# Fitting an antibody to a charged site on an ArsR-type protein

A surface rich in charged side chains poses a chemical problem for a binder. Water already solvates those groups well, so any that are buried need new partners, while the nonpolar atoms between them need close packing. An antibody Fv faced this problem on an HTH arsR-type domain-containing protein from Cyanobacteriota. All structures and binding effects described here were computed, not measured.

Target sequence: MDVLAEYFKVFSEPNRLAVLDALRDGPLNVTAVVEHTGLSQALVSKHLKLLTIAGVVQRRPQGSLVFYEVSDRAVFRLITQAEKLLLATRRQQLDALAASL

Starting Fv: VH: QVQLVQSGGGLVKPGGSLRLSCAASGFDIDRYRTSWIRQAPGKGLEWVSDIQGDDDDIEYADFVKGRLTISRDNVKNSMYLHMNSLRVEDTAVYYCARLNYRDAVWGQGTLVTVSA VL: EIVMTQSPGTLSLSPGETATLSCRASQMLRNNRFAWYQQRRGQAPRLLIYGAKNRATDTPDRFRGSGSGTDFILTISRLEPEDFAVYYCQYSNDTGYTFGQGTKLEIK

Predicted structure:
Amino acid sequence: MDVLAEYFKVFSEPNRLAVLDALRDGPLNVTAVVEHTGLSQALVSKHLKLLTIAGVVQRRPQGSLVFYEVSDRAVFRLITQAEKLLLATRRQQLDALAASL
Amino acid sequence: QVQLVQSGGGLVKPGGSLRLSCAASGFDIDRYRTSWIRQAPGKGLEWVSDIQGDDDDIEYADFVKGRLTISRDNVKNSMYLHMNSLRVEDTAVYYCARLNYRDAVWGQGTLVTVSA
Amino acid sequence: EIVMTQSPGTLSLSPGETATLSCRASQMLRNNRFAWYQQRRGQAPRLLIYGAKNRATDTPDRFRGSGSGTDFILTISRLEPEDFAVYYCQYSNDTGYTFGQGTKLEIK
Repeated sequence: MDVLAEYFKVFSEPNRLAVLDALRDGPLNVTAVVEHTGLSQALVSKHLKLLTIAGVVQRRPQGSLVFYEVSDRAVFRLITQAEKLLLATRRQQLDALAASL
Repeated sequence: QVQLVQSGGGLVKPGGSLRLSCAASGFDIDRYRTSWIRQAPGKGLEWVSDIQGDDDDIEYADFVKGRLTISRDNVKNSMYLHMNSLRVEDTAVYYCARLNYRDAVWGQGTLVTVSA
Repeated sequence: EIVMTQSPGTLSLSPGETATLSCRASQMLRNNRFAWYQQRRGQAPRLLIYGAKNRATDTPDRFRGSGSGTDFILTISRLEPEDFAVYYCQYSNDTGYTFGQGTKLEIK
């Protein structure tokens, strides 16, 4: 349970999710992720480091540039499933409220 | 330079089969989402299929219904579209493409004509 | 399912004029997944604008992308002969791509 809980914490920060999403279509360097997310370079670099330490993203040097890419695309299926569960919960709450009026 | 070079295509009867090829140079094809996109004569662009990742994360448009299948050969750095049970409405120019944030690379297009 | 509808279908203008092309989405889009492509007759498409407003490499500064959410605009100032082409809006879904049906910009 502790190891699984630490893994889920990786996804509990909105800016880190945005950095991860920038890599959906392929590798990007830090400058491209900054442009994609609109976050500061310092914040992007911090989140890329955290994603790398967690094994969700990996660094790939290419000449004088460093590119980041997703280690396993299954992470996006996990996020999609979480979104589906969230939407179902919100609908149920709205239906319950409507029935009480 | 980053390039996609296509081959294959041609004239085929309804119910026939073809294989389209797309060779990448200047990048590793297994590290990017790469796609087949088609354009019927005088019509717009239509996404067909994607492939990405080490475990071949593959997606198809709904109209494909198993008739068109994408595959990849990482040794040859190439992507393929296997076309089966072709119909007249599959007549189009087929493009392979790498559509990433900031940039896009398109193959030159390959005409597939399905006609009796 | 996202549907993107471009208007007008065809726009007839003369060189030197300004073109305004619209793309409307059936739901809210993320700007950083939205792009404009140009396709000249007999050629593959090329990326023109990415992230709704950023010009791709080699895109002239007369091309400007704007808008957000459900309404996106491509503006082409001081039309040149090579600008008469078909323009597509494109969105990168979680899986797959959606294209608008295209706007043909033709010489009057």

Numbering is sequential along each chain. Antibody residues carry HC (heavy chain) or LC (light chain), and unprefixed residues belong to the target.

The site centered on a loop from R24 to L28, flanked by helical residues D21, A32, E35, H36, R73 and R77 and strand residues R60 and E69. Each variant was built on, and compared with, the best design up to that point, called the working design.

## HC Y101->F

Predicted binding was stronger, and the variant became the working design. In CDR-H3, phenylalanine packed against L28, E35 and H36 just as tyrosine had. The tyrosine hydroxyl had made no hydrogen bond to the target, so removing it plausibly lowered the cost of burying the ring.

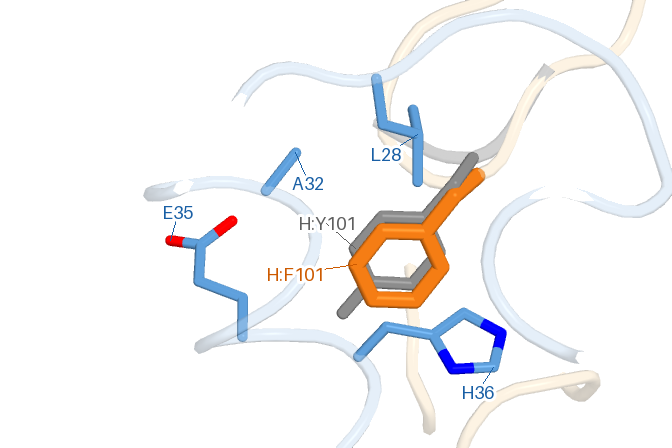
HC Y101->F near L28, E35 and H36, with the old side chain gray, the new one orange and target residues blue. Dashes in these pictures mark polar contacts in a single prediction; the text goes by what most predictions agree on, which may be fewer bonds.

## HC R102->Y

This change weakened predicted binding. Tyrosine kept the arginine's contact with A32 but could not replace its salt bridge to E35. Nearby, HC N100 lost its hydrogen bond to the P27 backbone, suggesting that the rigid ring disturbed the seating of CDR-H3.

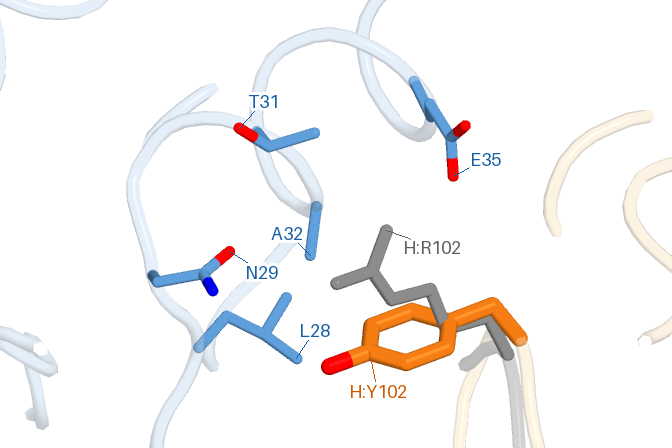
HC R102->Y beside A32 and E35.

## HC Q52->V + LC N54->F

The pair gave stronger predicted binding and was carried forward. In CDR-H2, valine still packed on R73 but gave up the glutamine's hydrogen bond to it and its contact with D25; HC D57 also lost its salt bridge to R73. In CDR-L2, phenylalanine lay against E35, where asparagine had held no consistent contact in the working design. Nonpolar packing along charged side chains may have helped, though neither change was tested alone.

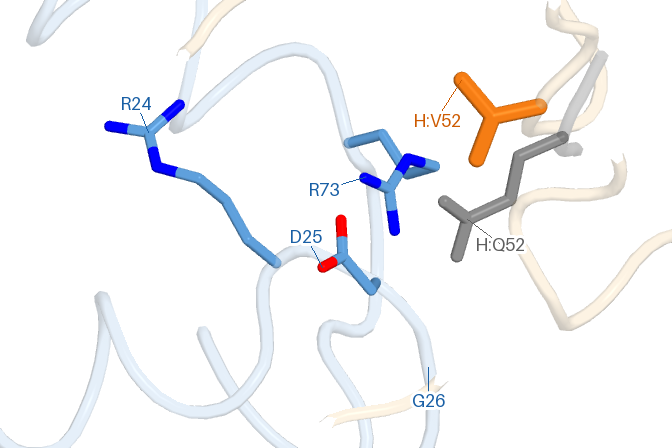
HC Q52->V near D25 and R73.

## HC D57->E

Predicted binding was essentially unchanged, and aspartate stayed. The longer glutamate in CDR-H2 kept the salt bridge to R77 and also reached R73. An exposed ion pair may barely repay the water and flexibility lost in forming it.

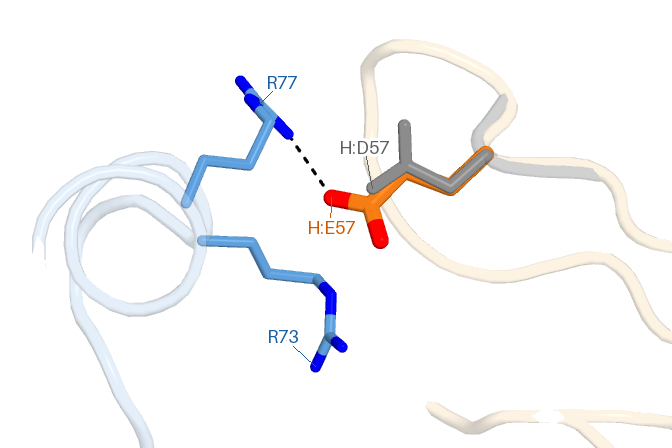
HC D57->E with R73 and R77.

## HC N100->I

The change made little difference to predicted binding and was not kept. Asparagine in CDR-H3 had packed on D25 and G26 and hydrogen-bonded to the P27 backbone; isoleucine retained only the D25 contact. HC F101 also slipped from L28, while HC D57 regained R73. Easier burial of isoleucine may have offset the losses.

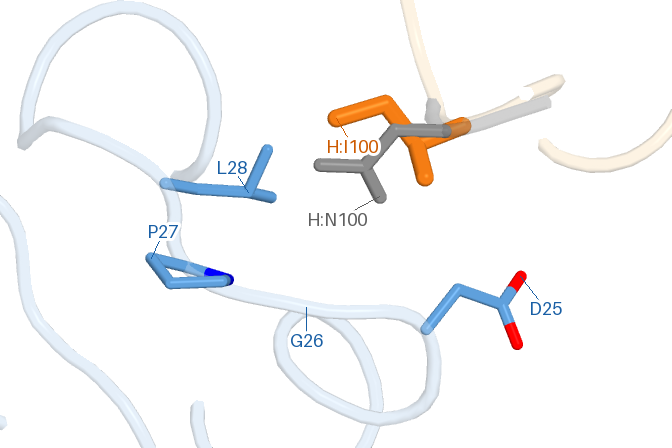
HC N100->I against D25, G26 and P27.

## HC R102->N + LC D94->P

Together these strengthened predicted binding and gave a new working design. Asparagine surrendered the E35 salt bridge and only grazed L28 and A32. Position 94 in CDR-L3 had no lasting target contact before or after. The contacts did not explain the gain, but the lost salt bridge was evidently dispensable in this combination.

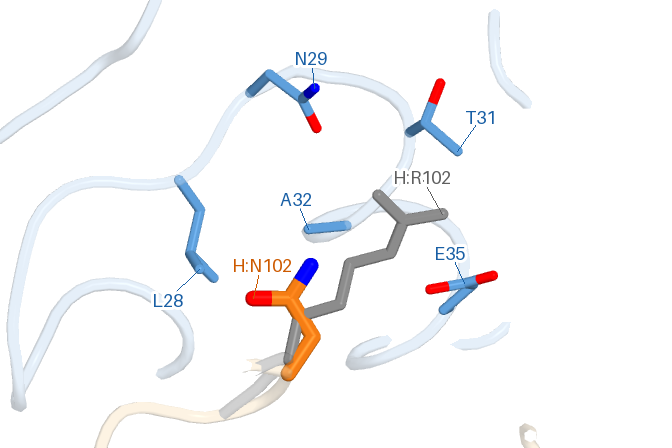
HC R102->N near L28, A32 and E35.

## HC R31->F + LC R30->V

Predicted binding became weaker, so both arginines stayed. In CDR-H1, phenylalanine touched E69 but lacked the arginine's salt bridge to it and its packing on R60. In CDR-L1, valine lost the salt bridge to D21, as did the unchanged LC R33. Removing partners from these acidic residues was a likely cause, though the two changes could not be separated.

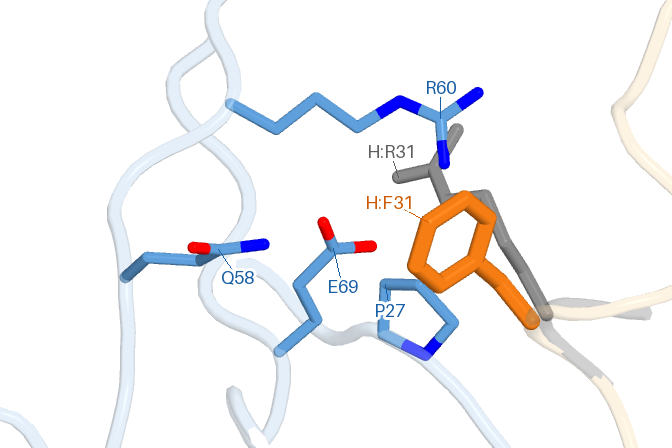
HC R31->F near R60 and E69.

## HC F101->Y + HC D103->S

This variant was predicted to bind more weakly and was set aside. Tyrosine kept the packing on L28, E35 and H36 and added hydrogen bonds to the backbone of E35 and H36. Neither aspartate nor serine at HC 103 engaged the target steadily, which cast suspicion on the hydroxyl.

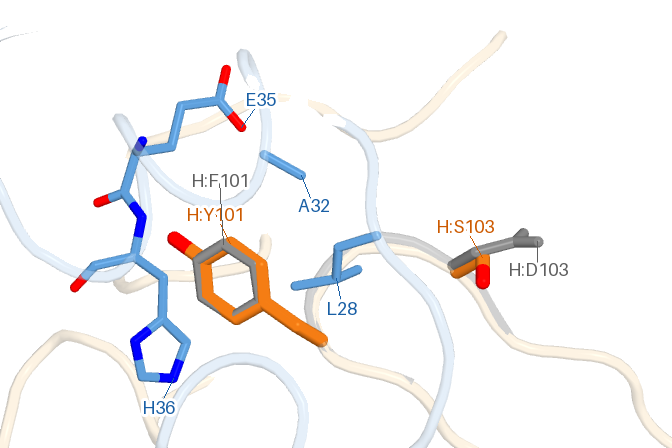
HC F101->Y + HC D103->S, shown with L28, E35 and H36.

## HC F101->Y

Tyrosine alone also weakened predicted binding, so phenylalanine remained. The ring had the same packing partners and the hydroxyl bonded to the E35 backbone, but HC N100 lost contact with D25. A new hydrogen bond need not be a net gain, since its polar groups must first shed water.

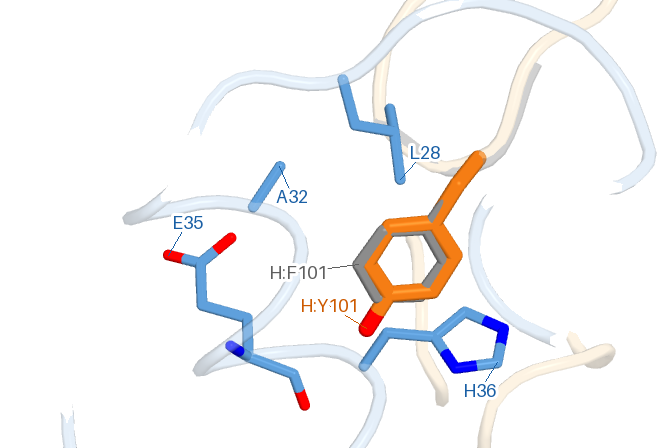
HC F101->Y among L28, E35 and H36.

## HC N100->I + HC F101->Y

Weaker predicted binding ruled out this pair. Isoleucine again lost G26 and the hydrogen bond to P27, while tyrosine bonded to the E35 backbone but left L28. Given the earlier single changes, tyrosine was the likelier culprit.

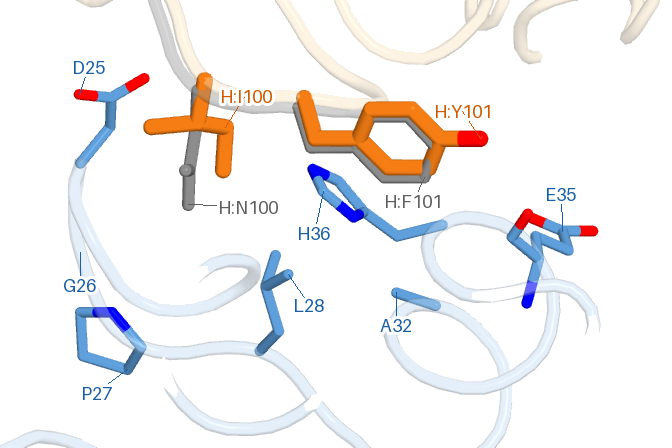
HC N100->I + HC F101->Y near D25, P27, L28, E35 and H36.

## HC D57->E

Retested in the newer working design, glutamate left predicted binding about level and was not adopted. It again bridged R73 as well as R77, with no evident advantage over aspartate's pairing with R77 alone.

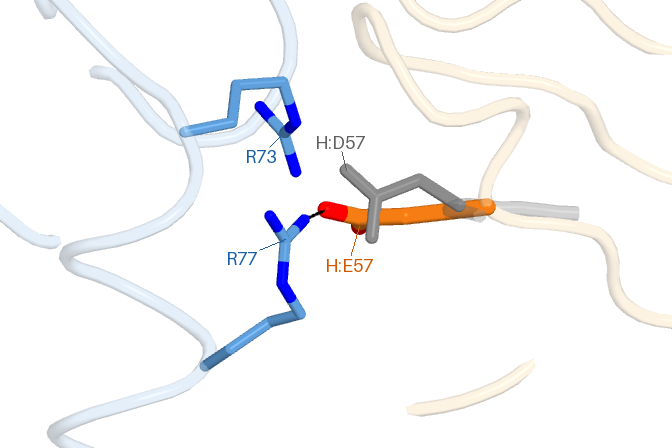
HC D57->E beside R73 and R77.

## LC R33->M + LC F54->I

The variant had weaker predicted binding and was dropped. Methionine in CDR-L1 removed a like-charge approach to R24 but lost the D21 salt bridge, merely brushing D21 and H36. Isoleucine still packed on E35, though without a flat ring. Either loss could have been responsible.

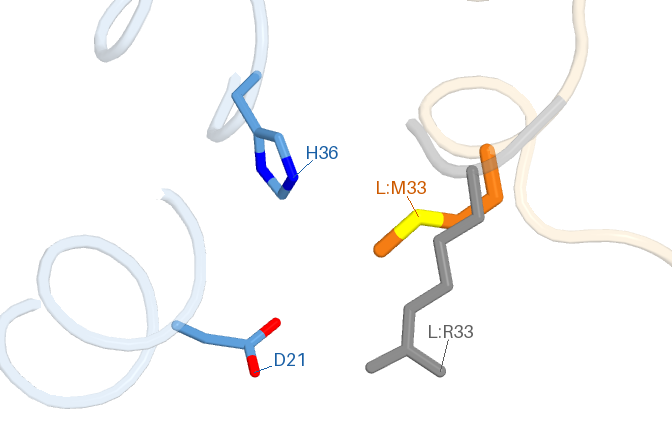
LC R33->M near D21 and H36.

## HC T34->M

Predicted binding hardly moved, and threonine was retained. Neither residue at this CDR-H1 position held a target contact. LC R30 lost its salt bridge to D21 without apparent cost.

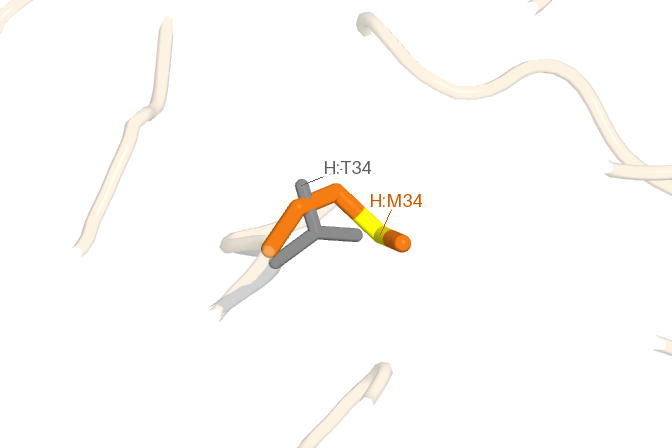
HC T34->M, with no target residue close enough to be drawn.

## HC F101->I

Isoleucine made predicted binding weaker and was not kept. It packed on L28 and H36 but no longer reached E35, and new LC R33 contacts with D25 and H36 did not compensate. Nonpolar character alone seemed insufficient; the breadth of the ring probably mattered too.

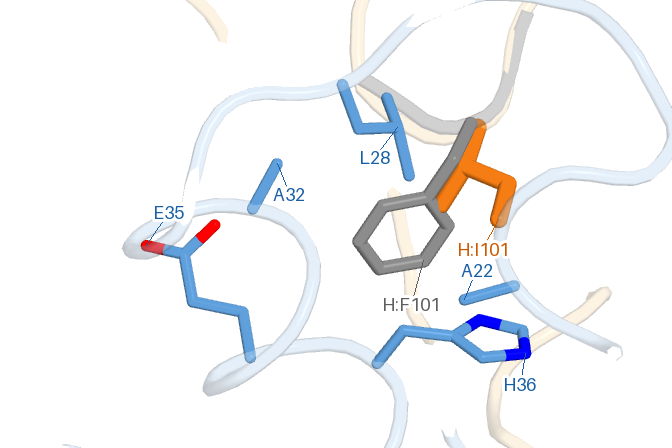
HC F101->I among L28, E35 and H36.

## HC G53->K + LC F54->N

These changes weakened predicted binding and were discarded. Glycine in CDR-H2 had just grazed R73, and lysine only skimmed S71, gaining no salt bridge. Asparagine reduced the packing on E35 to a faint touch. This fitted a useful role for LC F54, although replacing a flexible glycine may also have cost something.

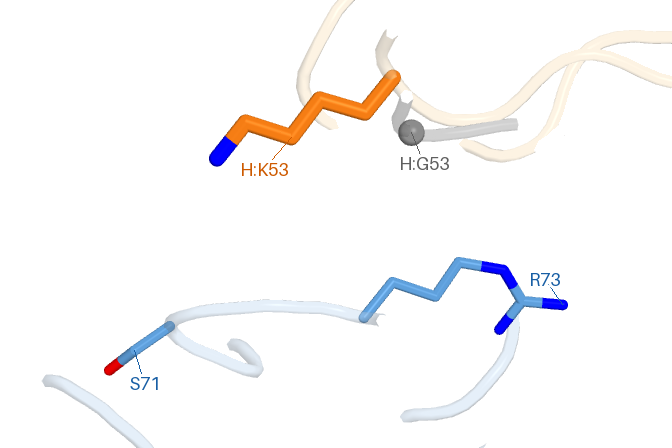
HC G53->K near S71 and R73.

## HC R31->K + HC R33->K

Predicted binding stayed about the same, and the arginines remained. In CDR-H1, HC K31 preserved the E69 salt bridge, packing on E69 instead of R60. HC K33 preserved the salt bridge, packing and backbone hydrogen bond with D25. Positive charge thus seemed to matter more than its carrier. LC R30 and LC R33 both released D21, suggesting that those pairings were not decisive.

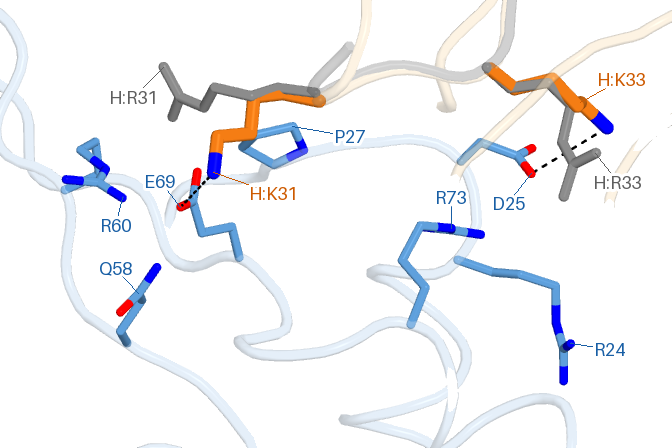
HC R31->K + HC R33->K with D25, R60 and E69.

## HC N102->Y + LC F54->I

Predicted binding was much weaker, and the working design stood. Tyrosine packed on L28 and A32, which asparagine had only grazed, and isoleucine kept contact with E35. However, HC N100 lost D25, G26 and its hydrogen bond to P27. That bond had also broken with the earlier tyrosine at HC 102, pointing to crowding by the ring, though LC I54 may have contributed.

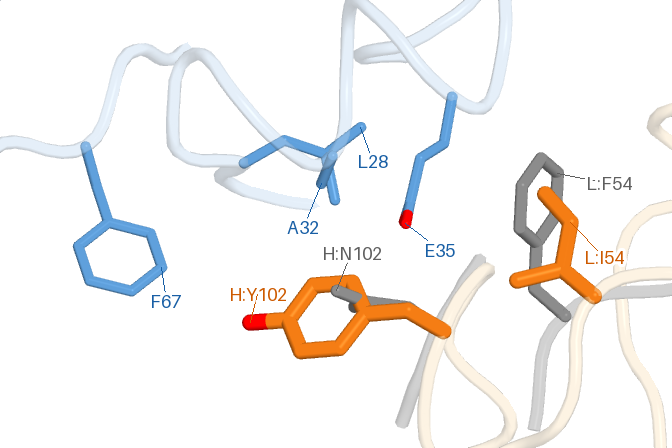
HC N102->Y + LC F54->I near L28, A32 and E35.

## HC F101->H + LC N32->H

The two histidines gave far weaker predicted binding and were rejected. HC H101 kept the ring's packing partners, added A32, and hydrogen-bonded to E35 and the A32 backbone. In CDR-L1, LC H32 still packed on and bonded to H36 but lost the asparagine's bond to its backbone. Burying a polar ring and losing that backbone bond were both plausible costs.

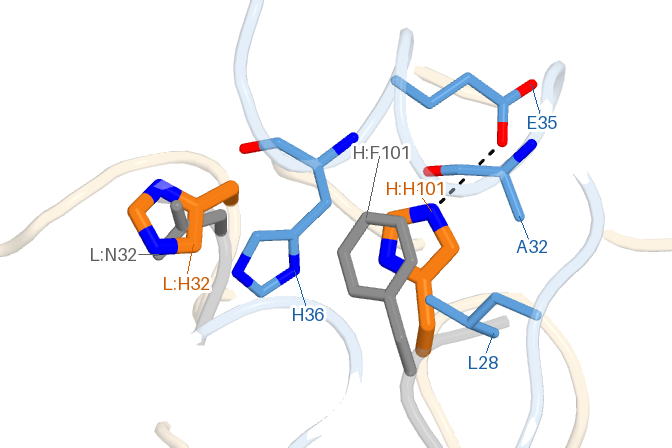
HC F101->H + LC N32->H with L28, A32, E35 and H36.

## HC Q52->V + HC Y101->F + HC R102->N + LC N54->F + LC D94->P

The best design carried these five changes. Its predicted binding was far stronger than that of the starting Fv, and its modelled interface was moderately confident.

Final sequence: VH: QVQLVQSGGGLVKPGGSLRLSCAASGFDIDRYRTSWIRQAPGKGLEWVSDIVGDDDDIEYADFVKGRLTISRDNVKNSMYLHMNSLRVEDTAVYYCARLNFNDAVWGQGTLVTVSA VL: EIVMTQSPGTLSLSPGETATLSCRASQMLRNNRFAWYQQRRGQAPRLLIYGAKFRATDTPDRFRGSGSGTDFILTISRLEPEDFAVYYCQYSNPTGYTFGQGTKLEIK

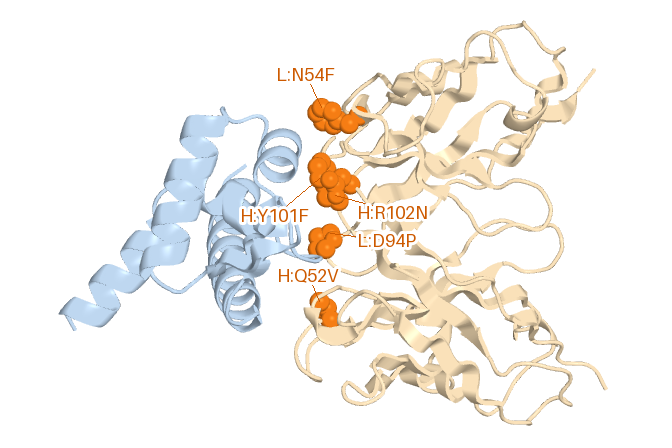
The final complex, with the target pale blue, the antibody pale orange and side chains differing from the start as orange spheres.

## What the target asks of a binder

The predictions most clearly favored a nonpolar aromatic ring at HC 101, spanning L28, E35 and H36. Tyrosine and isoleucine fared worse there, as did the variant containing histidine, even when hydrogen bonds were added. At HC 102, they argued against tyrosine and accommodated a small asparagine, which left HC N100 seated on the target loop.

They also favored valine at HC 52 against R73 and phenylalanine at LC 54 against E35, although these were supported only in combination, as were HC N102 and LC P94. LC N32 and LC Y50 supplied hydrogen bonds to H36 and E35, respectively, in the final model.

Around this core, the predictions supported matching charges: arginine or lysine at HC 31 and HC 33 for E69 and D25, and either acid at HC 57 for R77. Variants that replaced the CDR-L1 arginines near D21 fared worse, but each carried another change. Overall, the predictions favored keeping these charges and improving the nonpolar fit over simply adding salt bridges or hydrogen bonds.